The target is the enamine deaminase RidA (YjgF/YER057c/UK114 family) from Amycolatopsis australiensis.

Target sequence: MVTIERQNPPGLHTPPGYHHVTTTTARRTVYLAGQCPLSPAGEVVAGGLARQVAQVASNTAAALAAAGATPADVVRTVIYVVTTERETLSEVWAQLTTSEIAEAFTSASTLLGVAQLGYPGQLVELEVTAALD

Starting minibinder sequence: GKDIELIKDKDGTLFLIFKQDPKLPEEERKKKIKKNYDKIKKILEKELKKLNKKNKKKKYKVVSYFADKKGLYLLIEPE

Here is the predicted structure of the unmutated complex.
């Protein structure tokens, strides 16, 4: 039985890995808080964007697991990156879609450049919604 | 081996990269990475162990894996 369906309707462009529409009949909705690149000690990890993306992916996997979910259960993502450069957005997308949470980005996904995020030095944040029975 | 390099990006982040042949079309490189992902991860982990055995000052740990058109990366940092 399929409780999450992903589709690209005729008449819409072919996306690079995500789907235009994700629908679910699952009974429970899991909302993760925005996942930030903080270590367990509560500090934004040193290193730069690639390191922060790695930390956000790890934190998201842990948060999903705590709710009994896997990346395959994700129905919606929003990816926020502090940048004015399209190439940086492409790099973050490539990293996330080949990460331990890669399956999450087959769902309805949005990728944005933003001026700032909430923690000092924070360059990336990930908003995730999952569906479980 | 010459397919594996230790590199540092502009932010100072360290990686071991398993390089794909740049003469291959990008789509073929992507397909080979996807097909061989777990095998390449094991190769990179073995190379990290060799690096750690030789390095008496610092040991590195695995943070994550990811790929792009150049190859598959093992992101590492000091323990």
């Amino acid at each position: 039985m399929v409780t999450i369906e992903r589709q690209n309707p005729p008449g819409l462009h072919t996306p690079p890995g995500y789907h235009h529409v994700t629908t679910t009949t699952a009974r429970r909705t899991v909302y993760l808080a925005g996942q930030c690149p903080l270590s367990p000690a509560g500090e934004v990890v040193a290193g730069g964007l690639a390191r922060q993306v790695a930390q956000v992916a790890s934190n998201t996997a842990a948060a999903l697991a705590a709710a009994g979910a896997t990346p395959a259960d994700v129905v919606r993502t929003v990816i926020y990156v502090v940048t004015t450069e399209r190439e940086t957005l492409s790099e973050v997308w490539a990293q996330l879609t080949t990460s331990e949470i890669a399956e999450a980005f087959t769902s309805a996904s949005t990728l944005l450049g933003v001026a700032q995020l909430g923690y000092p030095g924070q360059l990336v944040e990930l908003e995730v919604t999952a569906a479980l029975d | 081996g010459k397919d594996i390099e230790l590199i540092k990006d502009k932010d100072g982040t360290l990686f071991l990269i398993f390089k794909q042949d740049p003469k291959l079309p990008e789509e073929e490189r992507k397909k080979k990475i996807k097909k061989n992902y777990d095998k390449i991860k094991k190769i990179l982990e073995k190379e990290l162990k060799k690096l750690n055995k030789k390095n008496k000052k610092k040991k590195y740990k695995v943070v994550s894996y990811f790929a792009d058109k150049k190859g598959l990366y093992l992101l590492i940092e000091p323990e």

All structures and binding outcomes here are computed predictions, and none comes from an experiment.

Problem: Does Y37F/F66L make the starting design, the first parent, a better predicted binder?

Solution: No, a far worse one. In the parent, Tyr37 on helix 1 hydrogen-bonds to the backbone of target Thr98, and Phe66 on strand 3 rests against target Gln95. The substitutions remove a hydroxyl and an aromatic ring, respectively. Either loss could matter, but the candidate cannot be placed reliably on the target.

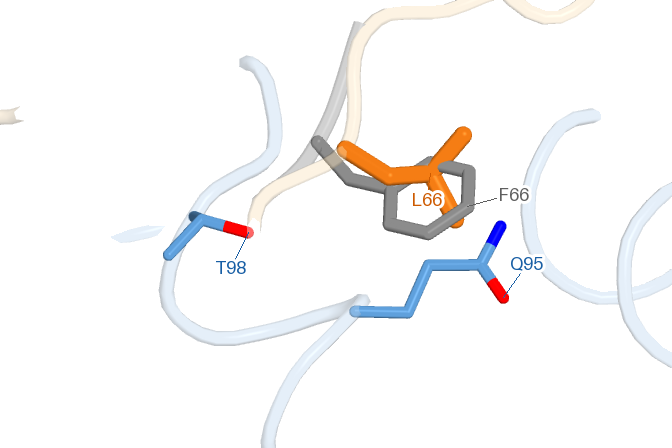
F66L overlaid on the parent's pose, with the old side chain gray, the new one orange, and target Gln95 and Thr98 blue. These views use one predicted model apiece and draw its polar contacts as dashes; the description keeps to bonds found in a majority of the models.

Problem: Give a verdict on D11N/F15M: tighter, looser, or the same predicted binding?

Solution: Much looser. The parent's loop residue Asp11 lies against target Gly48, and its Phe15 on strand 2 covers target Ala50. Losing a charge or trading a rigid ring for a flexible chain may unsettle this patch, though the new pose is uncertain.

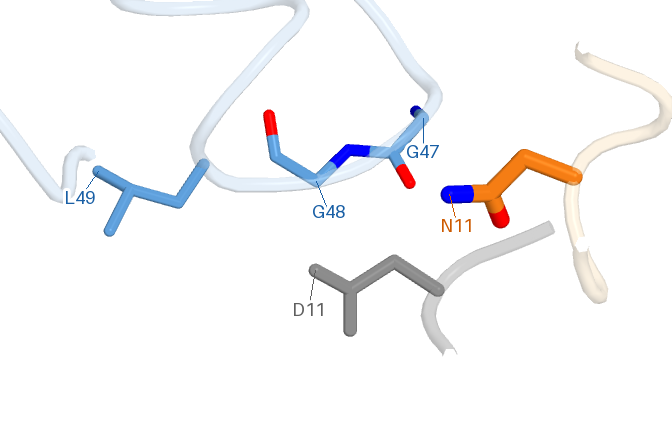
D11N overlaid on the parent's pose, beside target Gly47, Gly48 and Leu49.

Problem: Is F66W/A67I expected to make the binder stick better?

Solution: No, it makes predicted binding worse. Next to the parent's Phe66, Ala67 touches target Thr98 and hydrogen-bonds to it through its own backbone. Both substitutions add bulk and might crowd strand 3 against the target, but no dependable pose confirms this.

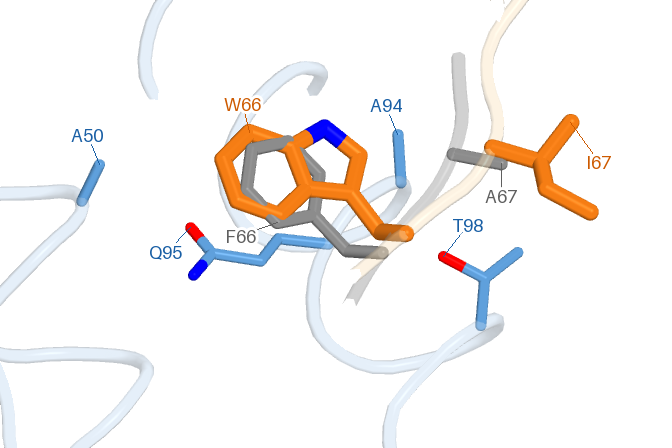
F66W/A67I with target Ala50, Ala94, Gln95 and Thr98.

Problem: Would T13D/L72A likely compromise the binder's hold on the target?

Solution: Unlikely; the hold is predicted to tighten. On binder strand 2, Thr13 hydrogen-bonds to the backbone of target Gly47. Asp13 instead bonds to the backbone of target Gly48, Ala50 and Arg51, and nestles against Gly48. A target helix begins here, and the exposed amide groups at a helix's start generally suit a carboxylate. Binder position 72 makes no lasting contact before or after, so Asp13 is the likelier contributor, although it is not tested alone. This candidate becomes the parent.

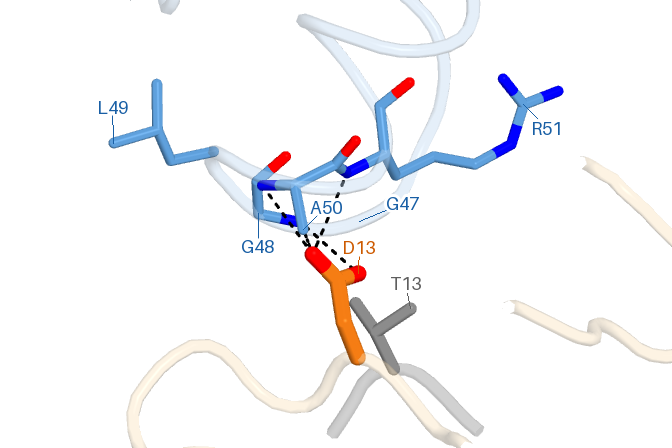
T13D beside target Gly47 through Arg51.

Problem: True or false: D13T/Y37L would outperform the new parent in binding.

Solution: False, it is predicted to underperform. Binder Thr13 falls back to bonding with target Gly47, and binder Asp11 loses a hydrogen bond to the backbone of target Leu49. Binder Leu37 also cannot make tyrosine's bond to target Thr98. Losses at both patches plausibly contribute.

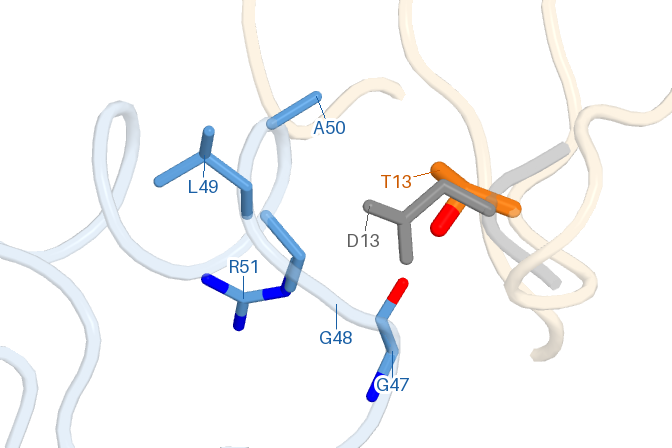
D13T beside target Gly47 through Arg51.

Problem: Does D68K/E77M make the parent a better predicted binder?

Solution: No, a far worse one, with no reliable pose. Binder Glu77 on strand 4 lies against target Arg51 and forms a salt bridge with it, which neutral methionine cannot do. Binder Asp68 only grazes target Ala94, so the lost bridge is the more obvious suspect, though the charge reversal may also count.

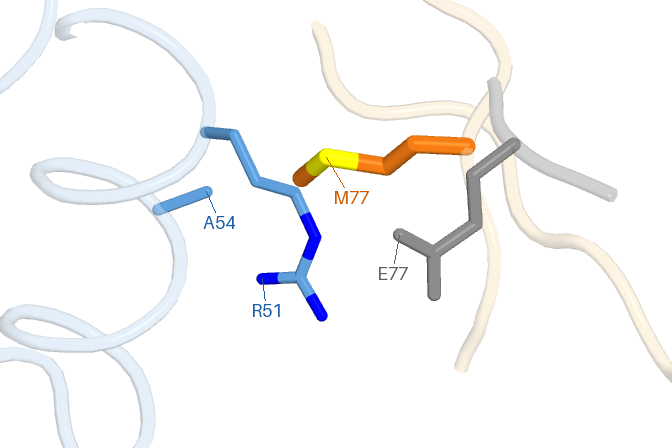
E77M with target Arg51 and Ala54.

Problem: Give a verdict on F15I/S64I: tighter, looser, or the same?

Solution: Much looser, by prediction. The parent's Phe15 contacts target Ala50, while its Ser64 on strand 3 brushes target Ala54 and Gln95. Isoleucine may offer too little reach at the first position or too much bulk at the second, but the candidate's placement is too uncertain to tell.

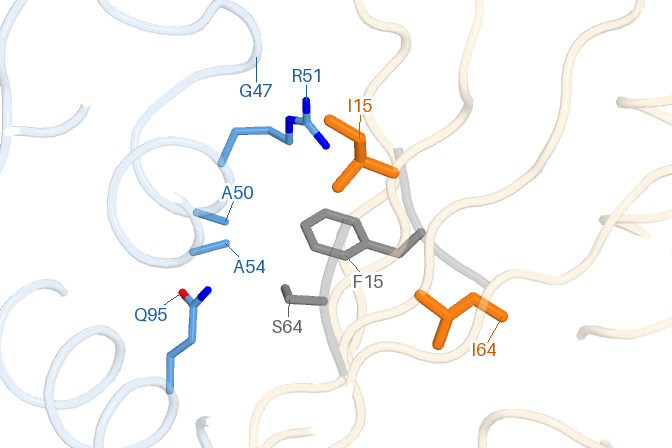
F15I/S64I with target Ala50, Arg51, Ala54 and Gln95.

Problem: In your view, does E45K/L74M help the binder stick to the target?

Solution: Yes, it improves predicted binding. Neither binder position, 45 on helix 1 or 74 on strand 4, touches the target consistently before or after. Binder Glu77 even loses its packing against target Arg51, while keeping the salt bridge. The contacts do not explain the gain. Both substitutions carry forward into the new parent.

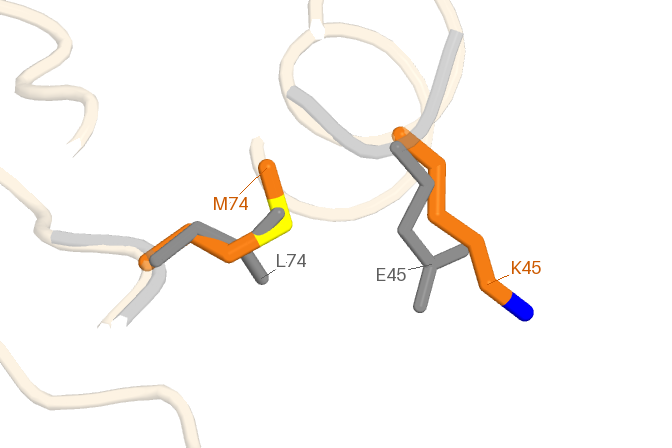
E45K/L74M, with no target residue near enough to draw.

Problem: Would K30V/E79Q likely weaken the binder's hold?

Solution: Unlikely; the modelled hold tightens. On binder helix 1, Lys30 has no persistent target contact, whereas Val30 just reaches target Thr98. Binder position 79, at the chain's end, stays out of the interface. So faint a contact is a thin explanation, and neither substitution can be credited alone. This candidate becomes the parent.

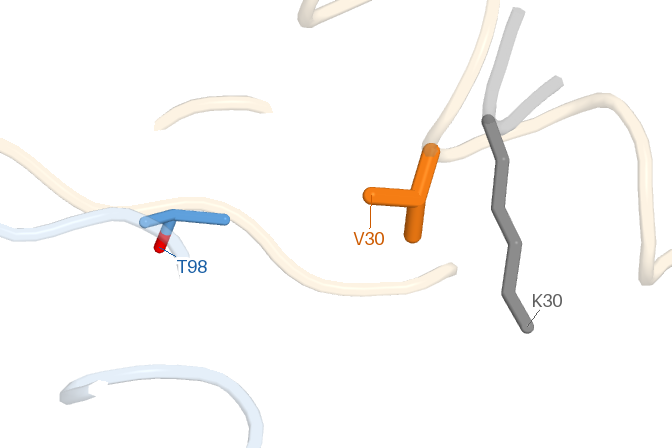
K30V with target Thr98.

Problem: True or false: I17R/V62L would bind better than the parent.

Solution: False, the two are predicted to roughly tie. Binder positions 17 and 62, on strands 2 and 3, lack regular target contacts in either design, which may explain their tolerance. Binder Glu77 regains its packing against target Arg51 without evident benefit. The parent is kept.

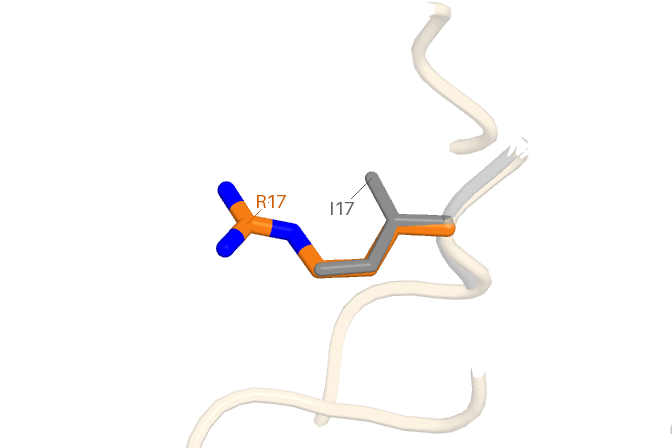
I17R, with no target residue near enough to draw.

Problem: Does D13Q/E77D make for a better predicted binder?

Solution: No, a worse one. Binder Gln13 still touches target Arg51 but loses aspartate's bonds to the target backbone, and binder Asp11 loses its bond to target Leu49. Binder Asp77 preserves the salt bridge, and binder Leu75 gains contact with target Ala50. This suggests that the longer, neutral glutamine fits the helix start poorly.

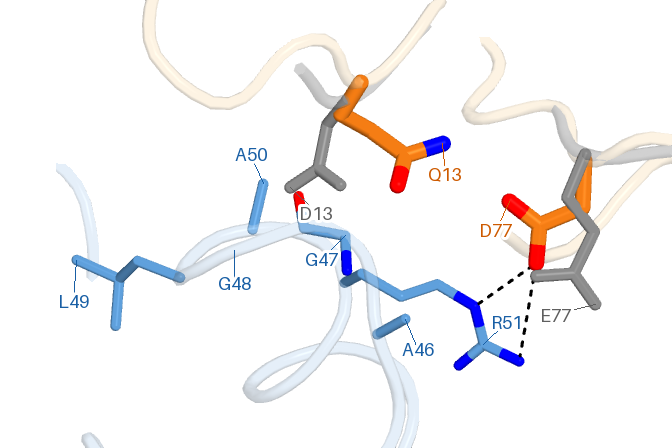
D13Q/E77D beside target Ala46 through Arg51.

Problem: Give a verdict on K56P/A67I: tighter, looser, or the same predicted binding?

Solution: Looser. Binder Ile67 keeps alanine's backbone bond and packing with target Thr98, but binder Tyr37 loses both its bond and its packing there. The larger side chain may displace the tyrosine, and a new contact between binder Asp13 and target Ala50 does not compensate. Binder position 56 stays clear of the target, though proline could alter its loop.

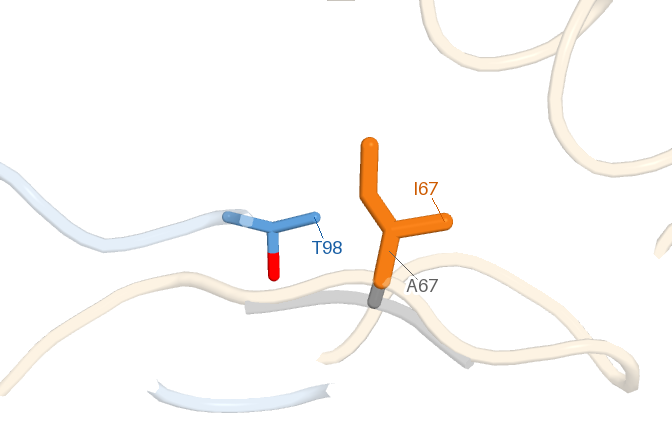
A67I with target Thr98.

Problem: Would you expect Y37H/F66Y to make the binder stick better?

Solution: No, predicted binding becomes far worse. Binder His37 loses tyrosine's hydrogen bond and packing with target Thr98, perhaps because it is too short. Binder Tyr66 still rests on target Gln95, and binder Leu75 gains contact with target Ala50. The visible loss is at position 37, although Tyr66 could carry its own cost.

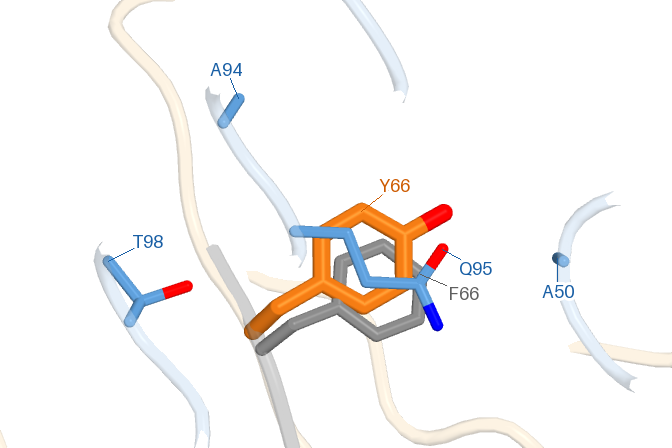
F66Y with target Ala50, Ala94, Gln95 and Thr98.

Problem: Would D11H/A67N likely compromise the hold on the target?

Solution: Yes, the hold is predicted to weaken. Binder His11 touches target Gly48 and Leu49 but lacks aspartate's bond to the Leu49 backbone. Binder Asn67 keeps its contacts with target Thr98 while binder Tyr37 loses its own, again hinting at crowding. Gains by binder Asp13 and Leu75 around target Leu49 and Ala50 do not make up the difference.

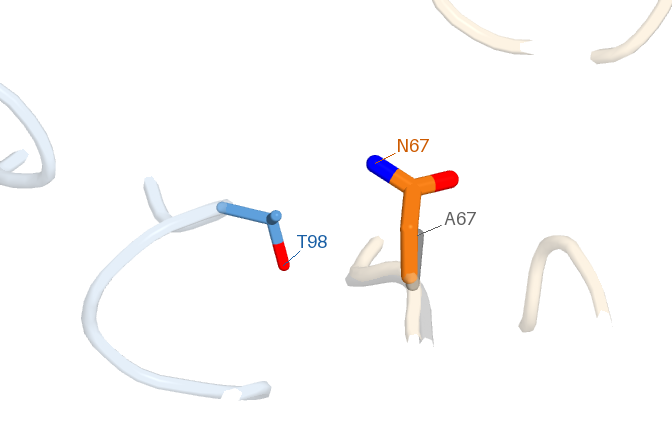
A67N with target Thr98.

Problem: True or false: D11S/F66Y would outperform the parent.

Solution: False, it is predicted to bind less well. Binder Ser11 stays against target Gly48 but loses the bond to target Leu49, while binder Tyr66 keeps contact with target Gln95. The missing bond or the added ring hydroxyl could be responsible. Since Y37H/F66Y fares worse against the same parent, Y37H appears costlier than D11S.

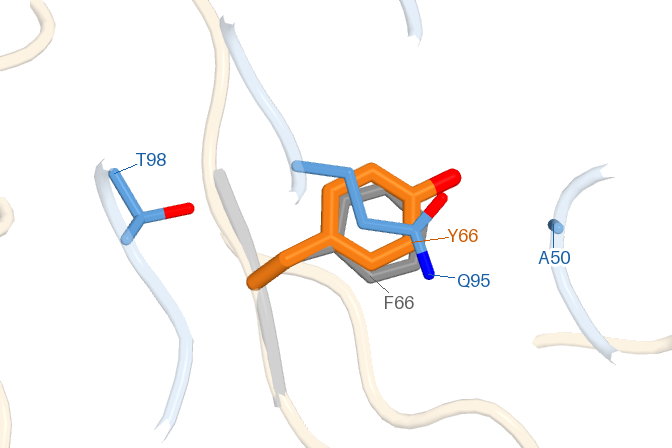
F66Y with target Ala50, Gln95 and Thr98.

Problem: Does L75P/E77W make the parent a better predicted binder?

Solution: No, a far worse one, with no trustworthy pose. The parent's Leu75 and Glu77 both engage target Arg51, by packing and by a salt bridge. Proline lacks a backbone amide hydrogen and may disrupt strand 4, while tryptophan cannot supply the negative charge.

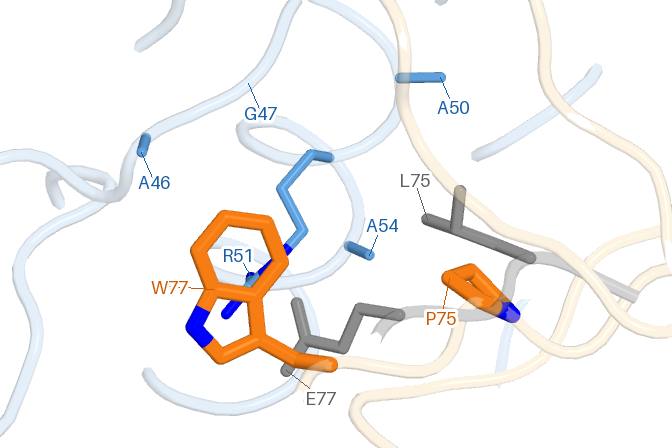
L75P/E77W with target Ala50, Arg51 and Ala54.

Problem: Give a verdict on D11W/A67D: tighter, looser, or the same?

Solution: Much looser, by prediction. Binder Trp11 puts a bulky ring where aspartate meets target Gly48 and Leu49, and binder Asp67 puts a charge where alanine meets target Thr98. Either could be disruptive, but the candidate's contacts cannot be read with confidence.

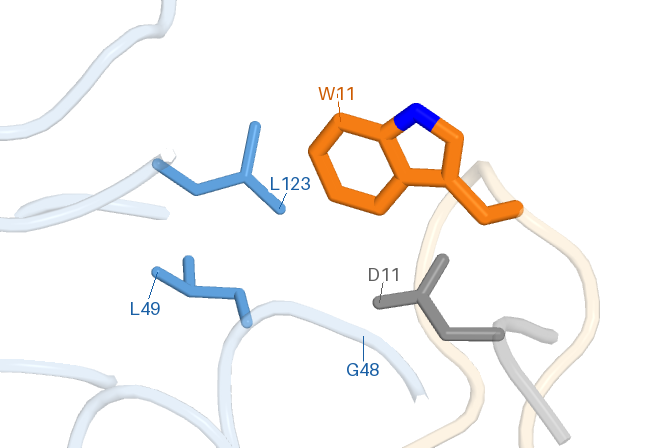
D11W with target Gly48, Leu49 and Leu123.

Problem: In your view, does D13M/E77W make the binder stick better?

Solution: No, predicted binding is far worse, and the pose is unresolved. The binder gives up both the carboxylate that bonds to the target's helix start and the one that pairs with target Arg51. Large hydrophobic side chains probably cannot stand in for these polar interactions.

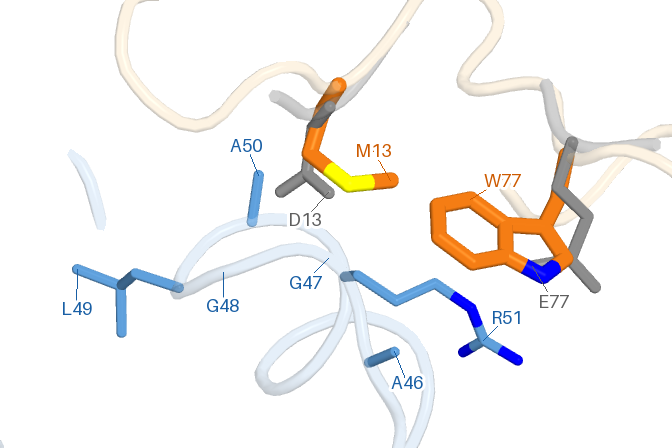
D13M/E77W beside target Ala46 through Arg51.

The best design overall carries T13D/K30V/E45K/L72A/L74M/E79Q. It is predicted to bind far better than the starting design, with a confidently modelled interface.

Final sequence: GKDIELIKDKDGDLFLIFKQDPKLPEEERVKKIKKNYDKIKKILKKELKKLNKKNKKKKYKVVSYFADKKGAYMLIEPQ

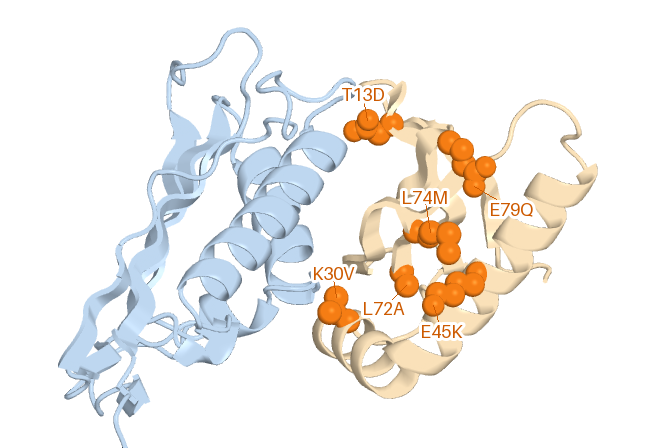
The final complex, with the target pale blue, the binder pale orange, and side chains that differ from the start as orange spheres.

The predictions favor a binder that engages two patches on this target. At the first, target Gly48 through Arg51, they favor short acidic side chains at binder positions 11 and 13 to accept backbone hydrogen bonds. Binder Phe15 covers target Ala50, while the binder's hydrophobic Val63 and Leu75 and an acidic residue at 77 meet target Arg51. At the second patch, they favor binder Phe66 against target Gln95, and binder Tyr37 and a small Ala67 at target Thr98. The binder's Val30, Lys45, Ala72, Met74 and Gln79 accompany predicted gains, but their separate roles are unknown.

Because the substitutions come in pairs, advice on any single position is an inference. Within that limit, the predictions argue against removing the binder's acids at 11, 13 and 77, replacing its aromatics at 15, 37 and 66, enlarging position 67, or putting proline into strand 4.